# Mutants of a minibinder against a bacterial DUF86 domain-containing protein

The target was a DUF86 domain-containing protein from bacteria.

Target sequence: MHDVVVNKIQTLERCLKRIEEEYVGSEDTFEENYTKQDSVILNLERASQATIDMATHIVKVKGLGLPNTSRELFDLLLENHIISEDVCKQMQGMVGFRNIAVHDYQNLNLEIVVAIVENHLGDFHAFIKEVFSGYLDKK

Starting binder sequence: SELSPEEKEKEEKERKERIKEVEKLNRQLNEIIMEAKKQGKSPKKFIELAMEMYVVAGAAVNDSKHPKEDLEELREILEEARKVLAQ

Backbone model:
């Protein structure tokens, strides 16, 4: 299968694996380890970009609309029953995090980064699952 | 339609000012989160508000169609965070 979405899922899964490799086992020292922090934040940025790329491709291929913003990409997927409302909101939040990281890395709150790693990596897995069932299986 | 050079310069200045305001509001949320931590309060609601703020802030910085509404929504999220902190 030569679908761009499949390639982006693989990229996303590699980013999540790298985040886990950097964080698991280093939880107690993470706040003092700037190299691991940079690696985790970079991979969160790349994971979020992969979701944008997946949504962009699906919107284009299925002709779902002409989004003017990254936020609208996920709205179009929701409106067309490809993803749930929860996953839409979760992905819009991850893209928002990525946008802040690109513009103002110095103002990223490490407590939020840790919360994302500990509690919200599953949001990416939920997006993958819903794209698989709502887009790839229906091809 | 294309913007004149003067219109382009005005838009870029407004965008830079908007980015500075978003950065200021984000720092205020970070201060609220750190204060909540000092008080021993559960971070759960504050993290939910931060994720909501990221949705709006990301749009306001890069791809806003309604930048004034986006900034007002950020201020509303901060106000809710302050209310939760006061509880």

All the structures and binding outcomes described here were computed, and none was measured.

## 1. M51G

Once M51G was introduced, the design became a weaker predicted binder than the start, which remained the reference. M51, on the binder's second helix, had rested against target G93 and I116, and the mutant could not be placed on the target with confidence. Glycine probably emptied that hydrophobic contact, and it may also have loosened the helix.

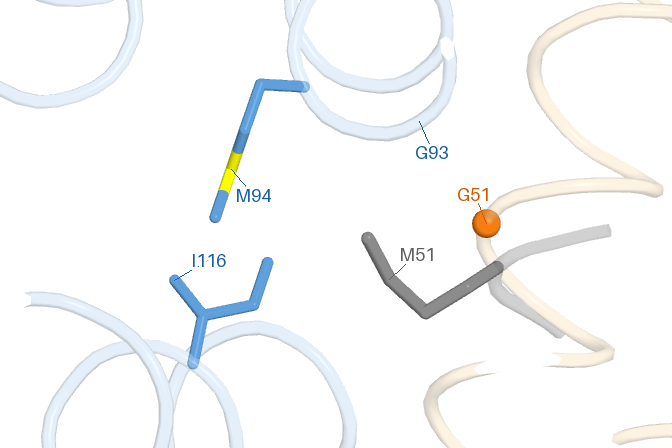
M51G near target G93, M94 and I116, with the old side chain in gray, the new one in orange and the target's residues in blue. Throughout, dashed lines are the polar contacts of just the one model drawn; only those that persist from model to model count as bonds in the text.

## 2. N30R

N30R weakened predicted binding to the target and was set aside. N30, on the binder's first helix, had hydrogen-bonded to the backbone of target N107 and to N109, against which it also packed. No reliable binding mode emerged with arginine. A short amide can both donate and accept hydrogen bonds at close range, and the long, charged replacement presumably could not fit this target loop in the same way.

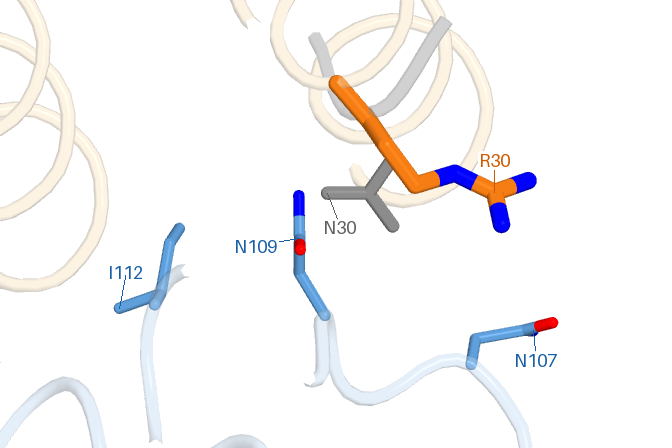
N30R with target N107, N109 and I112.

## 3. E23V

The E23V change seemed to help predicted binding, and this mutant became the reference. E23, on the binder's first helix, had lain against target D104, putting like charges close together. Valine kept the contact without the charge, so relief of that repulsion was the likeliest source of the gain.

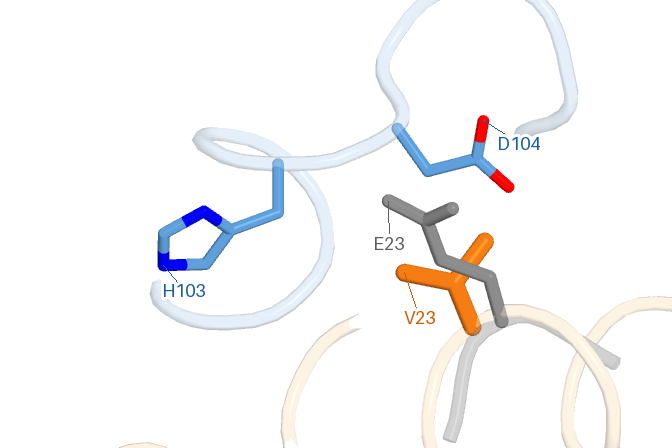
E23V beside target H103 and D104.

## 4. I33Y

With I33Y in place, the design became a weaker binder in the prediction, and isoleucine was kept. I33, on the first helix, had made a hydrophobic contact with target I112, whereas the tyrosine mutant gave no trustworthy model of the complex. The ring may have been too bulky for a site that suited a compact aliphatic side chain.

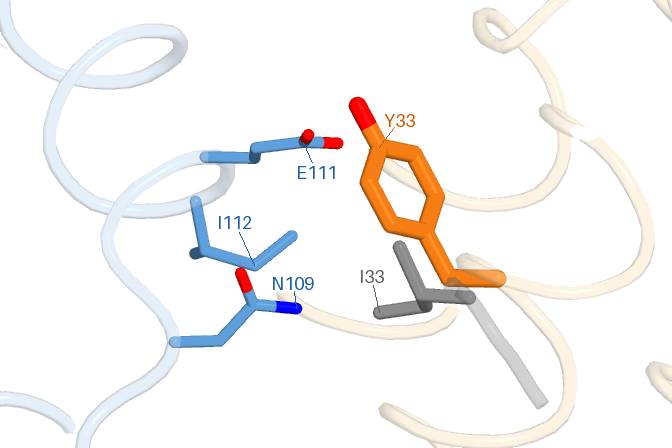
I33Y with target N109, E111 and I112.

## 5. N62E

N62E greatly strengthened predicted binding to the target, making E23V/N62E the reference. N62, in the loop after the binder's second helix, had only grazed target N99. Glutamate packed against target T69 and hydrogen-bonded to N99 and to both the backbone and side chain of S70. Its extra methylene apparently brought a good acceptor within reach of these donors.

The adjoining helix also gained contacts: binder V55 met target R71, binder A59 met target T69, and the backbone of binder G58 hydrogen-bonded to target N99. This suggested that anchoring the loop had helped to seat the helix.

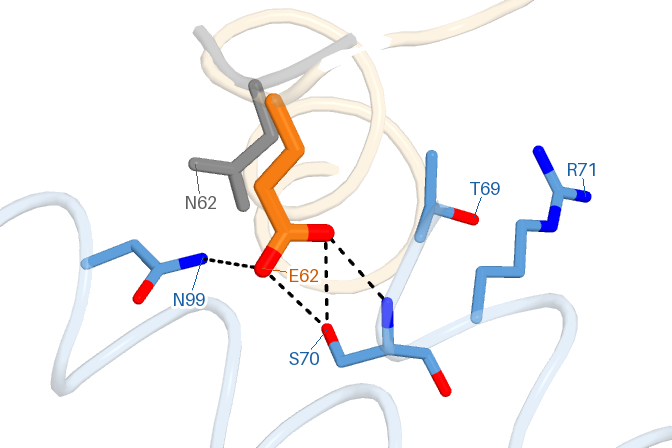
N62E among target T69, S70, R71 and N99.

## 6. V61Y

The V61Y change seemed to hurt modelled binding and was not kept. V61, at the end of the binder's second helix, had packed against target N99, while tyrosine lay against H103. Meanwhile binder I19 lost target H103, binder R27 lost its salt bridge to target D104, and binder Y54 lost target G93. The larger ring probably made room for itself at the expense of the surrounding interface.

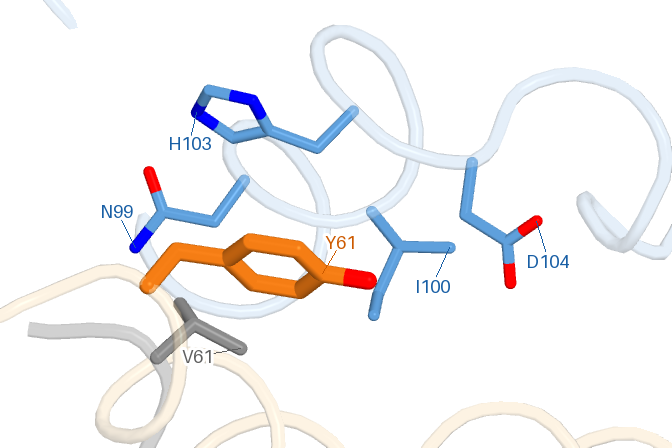
V61Y with target N99, I100, H103 and D104.

## 7. A59H

Once A59H was introduced, predicted binding became weaker, so alanine stayed. A59, on the second helix, had sat against target T69 and R71. Histidine retained both and added a hydrogen bond to T69, but binder M51 came away from target G93 and binder V55 from target R71. The added bulk may have shifted the helix, costing more than the new bond returned.

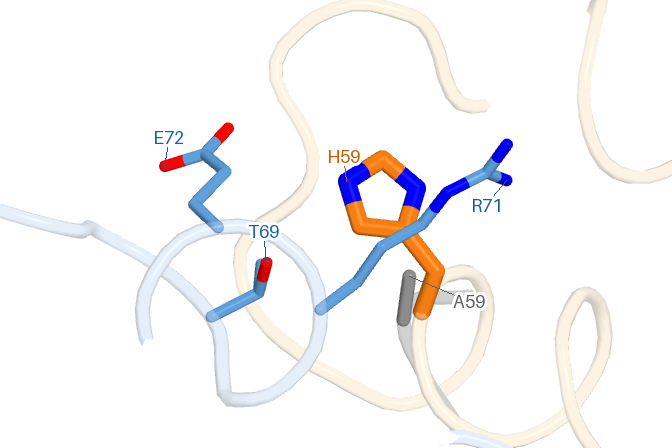
A59H beside target T69, R71 and E72.

## 8. D63L

D63L sharply weakened computed binding to the target, and the reference stood. At this binder loop position, aspartate and leucine alike only brushed target N68 and T69, and the mutant even gained a salt bridge from binder D70 to target R71. The contacts did not explain the loss. One possibility was that aspartate helped to shape the loop presenting binder E62.

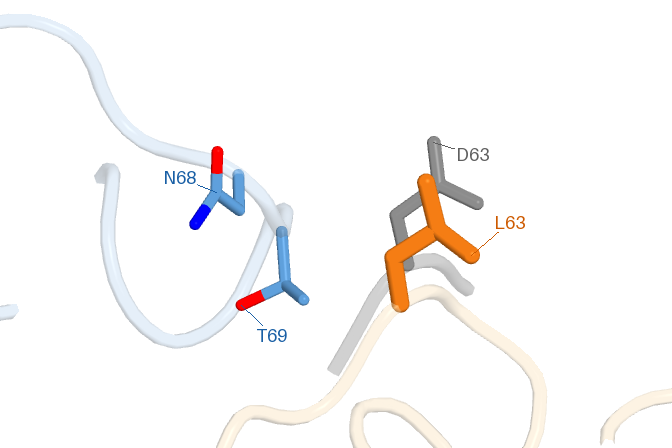
D63L near target N68 and T69.

## 9. R27E

The R27E change seemed to do little to predicted binding and was not carried forward. R27, on the first helix, had formed a salt bridge with target D104 and packed against N107. Glutamate put a like charge near D104 but kept the N107 packing and added a hydrogen bond there. Binder A50 and M51 lost target I112 and I116, respectively. Either the new bond compensated, or the salt bridge had been worth little.

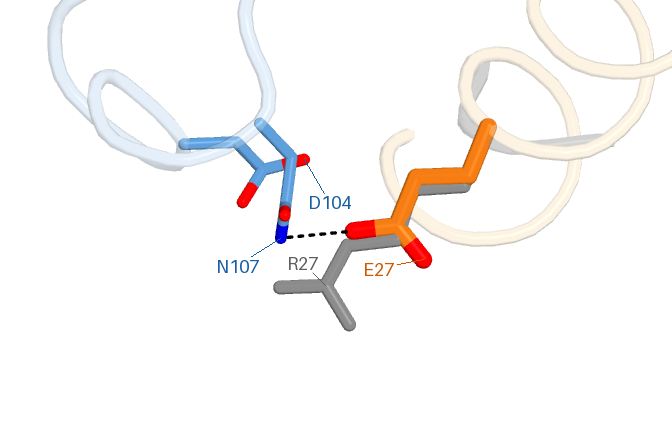
R27E with target D104 and N107.

## 10. V23Y

With V23Y introduced, the design was predicted to bind neither more tightly nor more weakly, and valine was retained. Tyrosine kept the contact with target D104 and also reached I100, while binder D70 gained a salt bridge to target R71. Against that, binder I19, A50 and M51 lost target H103, I112 and I116, respectively. That such different neutral residues fared alike supported the idea that glutamate's charge had been the problem here.

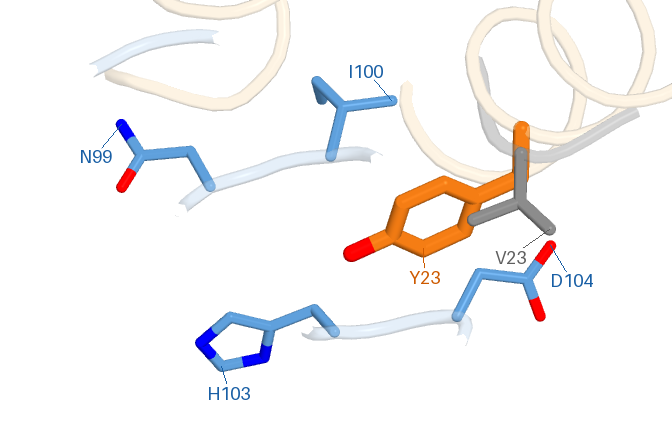
V23Y among target N99, I100, H103 and D104.

## 11. Y54R

Y54R severely weakened predicted binding to the target and was dropped. From the middle of the binder's second helix, Y54 had covered target G93, G96, F97, I100 and I112. Glycines leave a shallow hollow on a helix face, and with hydrophobic neighbours they make a natural seat for an aromatic ring.

Arginine hydrogen-bonded to the backbone of target G93 but packed only against G93 and F97. Binder I47 also lost target I112 and A115, and binder M51 lost target G93. The penalty probably came from both the lost packing and the placement of a charge on a nonpolar surface.

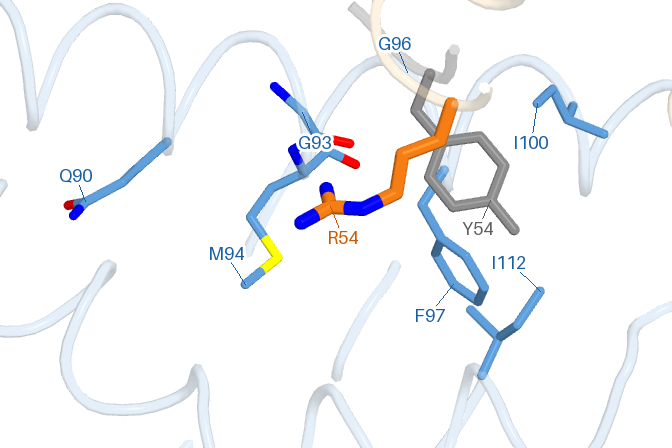
Y54R with target residues including G93, G96, F97, I100 and I112.

## 12. R27Q

The R27Q change seemed to make no real difference to computed binding, so arginine stayed. Glutamine replaced the salt bridge to target D104 with a hydrogen bond and gave up the packing against N107, while binder M51 lost target I116. Positive, negative and neutral residues had now performed similarly at position 27, which argued that the salt bridge was dispensable.

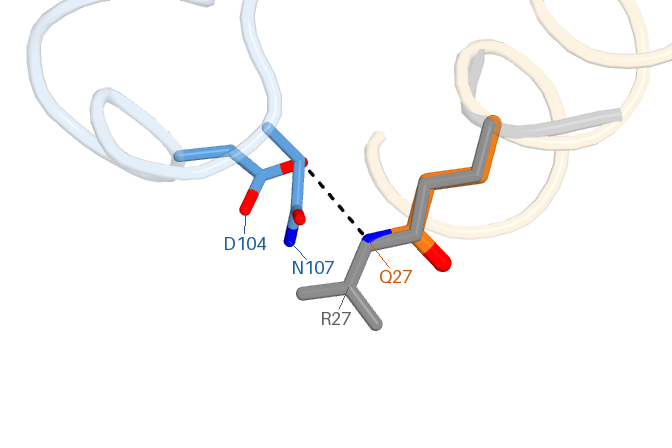
R27Q beside target D104 and N107.

## 13. I19Q

Once I19Q was introduced, the design became a weaker predicted binder, and the reference was unchanged. I19, on the first helix, had leaned against target H103. Glutamine held that contact and hydrogen-bonded to N99 and H103, yet binder M51, V55 and A57 lost target G93, R71 and I100, respectively. An amide must shed water to form such bonds, so their net benefit may have been too small to offset the poorer packing along the second helix.

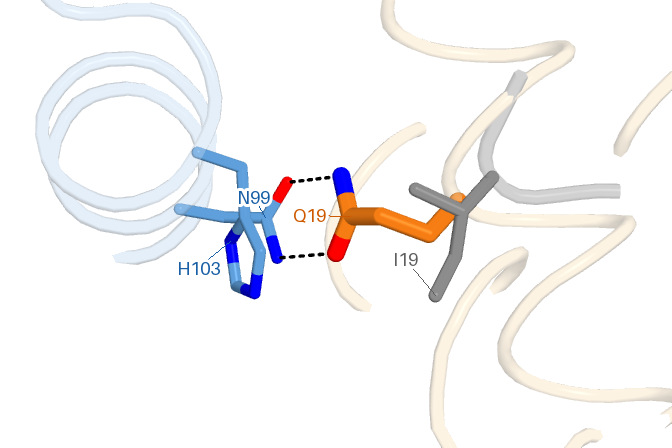
I19Q with target N99 and H103.

## 14. M53F

M53F strengthened predicted binding to the target, and E23V/M53F/N62E became the reference. M53, on the second helix, had made no consistent contact with the target, whereas phenylalanine packed against target I100. The rigid ring plausibly covered this hydrophobic side chain better than flexible methionine could.

Elsewhere, binder N30 gained a hydrogen bond to target N109, binder V61 met target H103, and binder D70 formed a salt bridge with target R71. Binder I47 and A50 lost target I112 and binder M51 lost target I116, so the gain may have reflected a wider resettling as well as the ring itself.

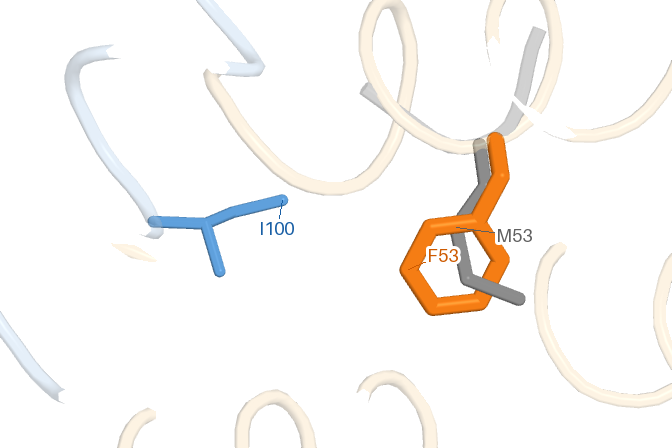
M53F beside target I100.

## 15. I33L

The I33L change seemed to do essentially nothing to predicted binding and was not adopted. Leucine packed against target I112, as isoleucine had. Binder V55 gained target R71, while binder D70 lost its salt bridge to that residue and binder K37 lost its packing and salt bridge with target E111. Taken with I33Y, this suggested that an aliphatic residue of about this size mattered more than its branching.

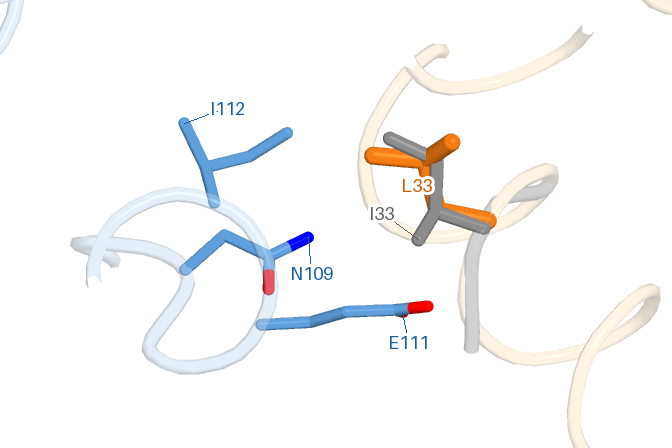
I33L near target N109, E111 and I112.

## 16. G58T

With G58T in place, the design became a far weaker binder in the prediction, and glycine was kept. The backbone of G58, on the second helix, had hydrogen-bonded to target N99. Threonine instead packed against target R71 and hydrogen-bonded to the backbones of Q92 and G96. Binder I47 regained target I112 and binder E62 bonded to the backbone of target R71, but binder N30 lost its hydrogen bond to target N109, and binder M51 and A57 lost target G93 and I100, respectively.

Glycine probably let the helices approach more closely than a branched side chain would allow, whatever new bonds that side chain offered.

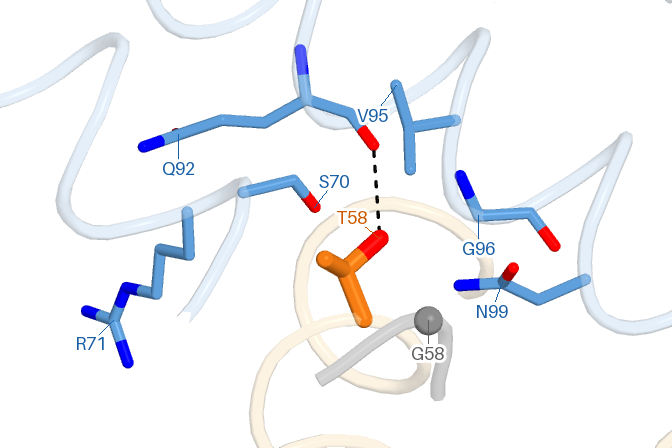
G58T among target S70, R71, Q92, V95, G96 and N99.

## 17. K65E

K65E left predicted binding to the target about unchanged, and lysine stayed. In the reference, this binder loop residue had made only glancing contact with target N68 and E72. Glutamate brought a like charge near E72 at no evident cost, perhaps because water screened the repulsion at the rim of the interface.

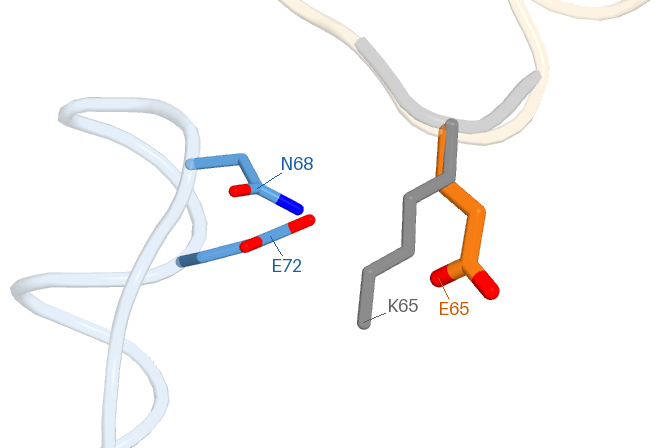
K65E near target N68 and E72.

## 18. V23T

The V23T change seemed to have little effect on modelled binding, so valine remained. Threonine, similar in shape, rested against target D104 as valine had, although binder E62 lost its packing against target S70. As with tyrosine, the result suggested that avoiding a negative charge at position 23 mattered more than being hydrophobic.

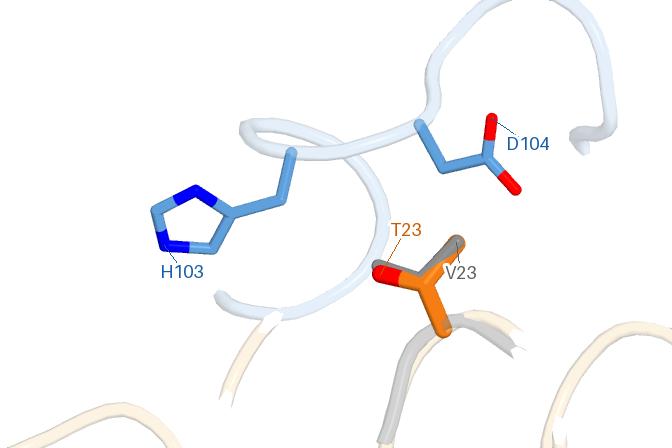
V23T with target H103 and D104.

## The final design

The best design was E23V/M53F/N62E. It was predicted to bind far better than the start, and its interface was modelled with confidence.

Final binder sequence: SELSPEEKEKEEKERKERIKEVVKLNRQLNEIIMEAKKQGKSPKKFIELAMEFYVVAGAAVEDSKHPKEDLEELREILEEARKVLAQ

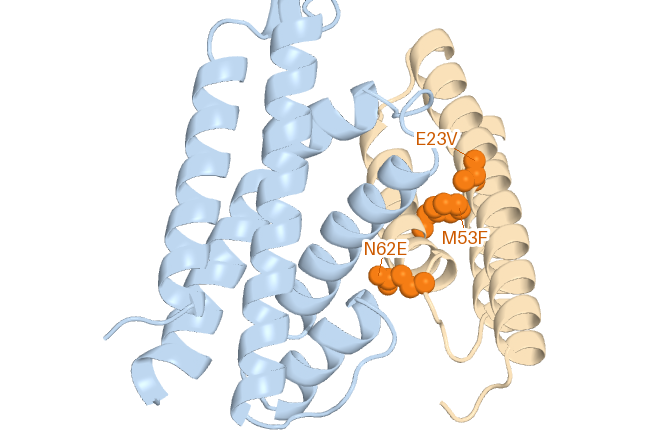
The whole final complex, with the target in pale blue, the binder in pale orange and the side chains that differ from the start as orange spheres.

## What this target wanted from a binder

The predictions favored a close, mostly nonpolar fit between the binder's second helix and the target surface around G93, G96, F97 and I100. On the binder, that meant an aromatic ring at 54, a hydrophobic side chain at 51, phenylalanine at 53, and small residues nearby: glycine at 58, alanine at 59 and valine at 61. In the following loop, they favored glutamate at 62 to reach target S70 and N99, and aspartate over leucine at 63, for reasons the contacts left open.

Along the first helix, they favored isoleucine at 19 against target H103, an uncharged residue at 23 beside target D104, asparagine at 30 for target N107 and N109, and isoleucine or leucine at 33 against target I112. Binder positions 27 and 65 tolerated even a reversal of charge.

The changes to avoid, by these predictions, were above all arginine at 54, threonine at 58 and leucine at 63, followed by extra bulk at 30, 33, 59 or 61, glutamine at 19 and removal of the side chain at 51. Added hydrogen bonds went with better predicted binding at position 62, where the surrounding packing also grew, but not at 19, 54, 58 or 59, where they came with lost packing along the second helix.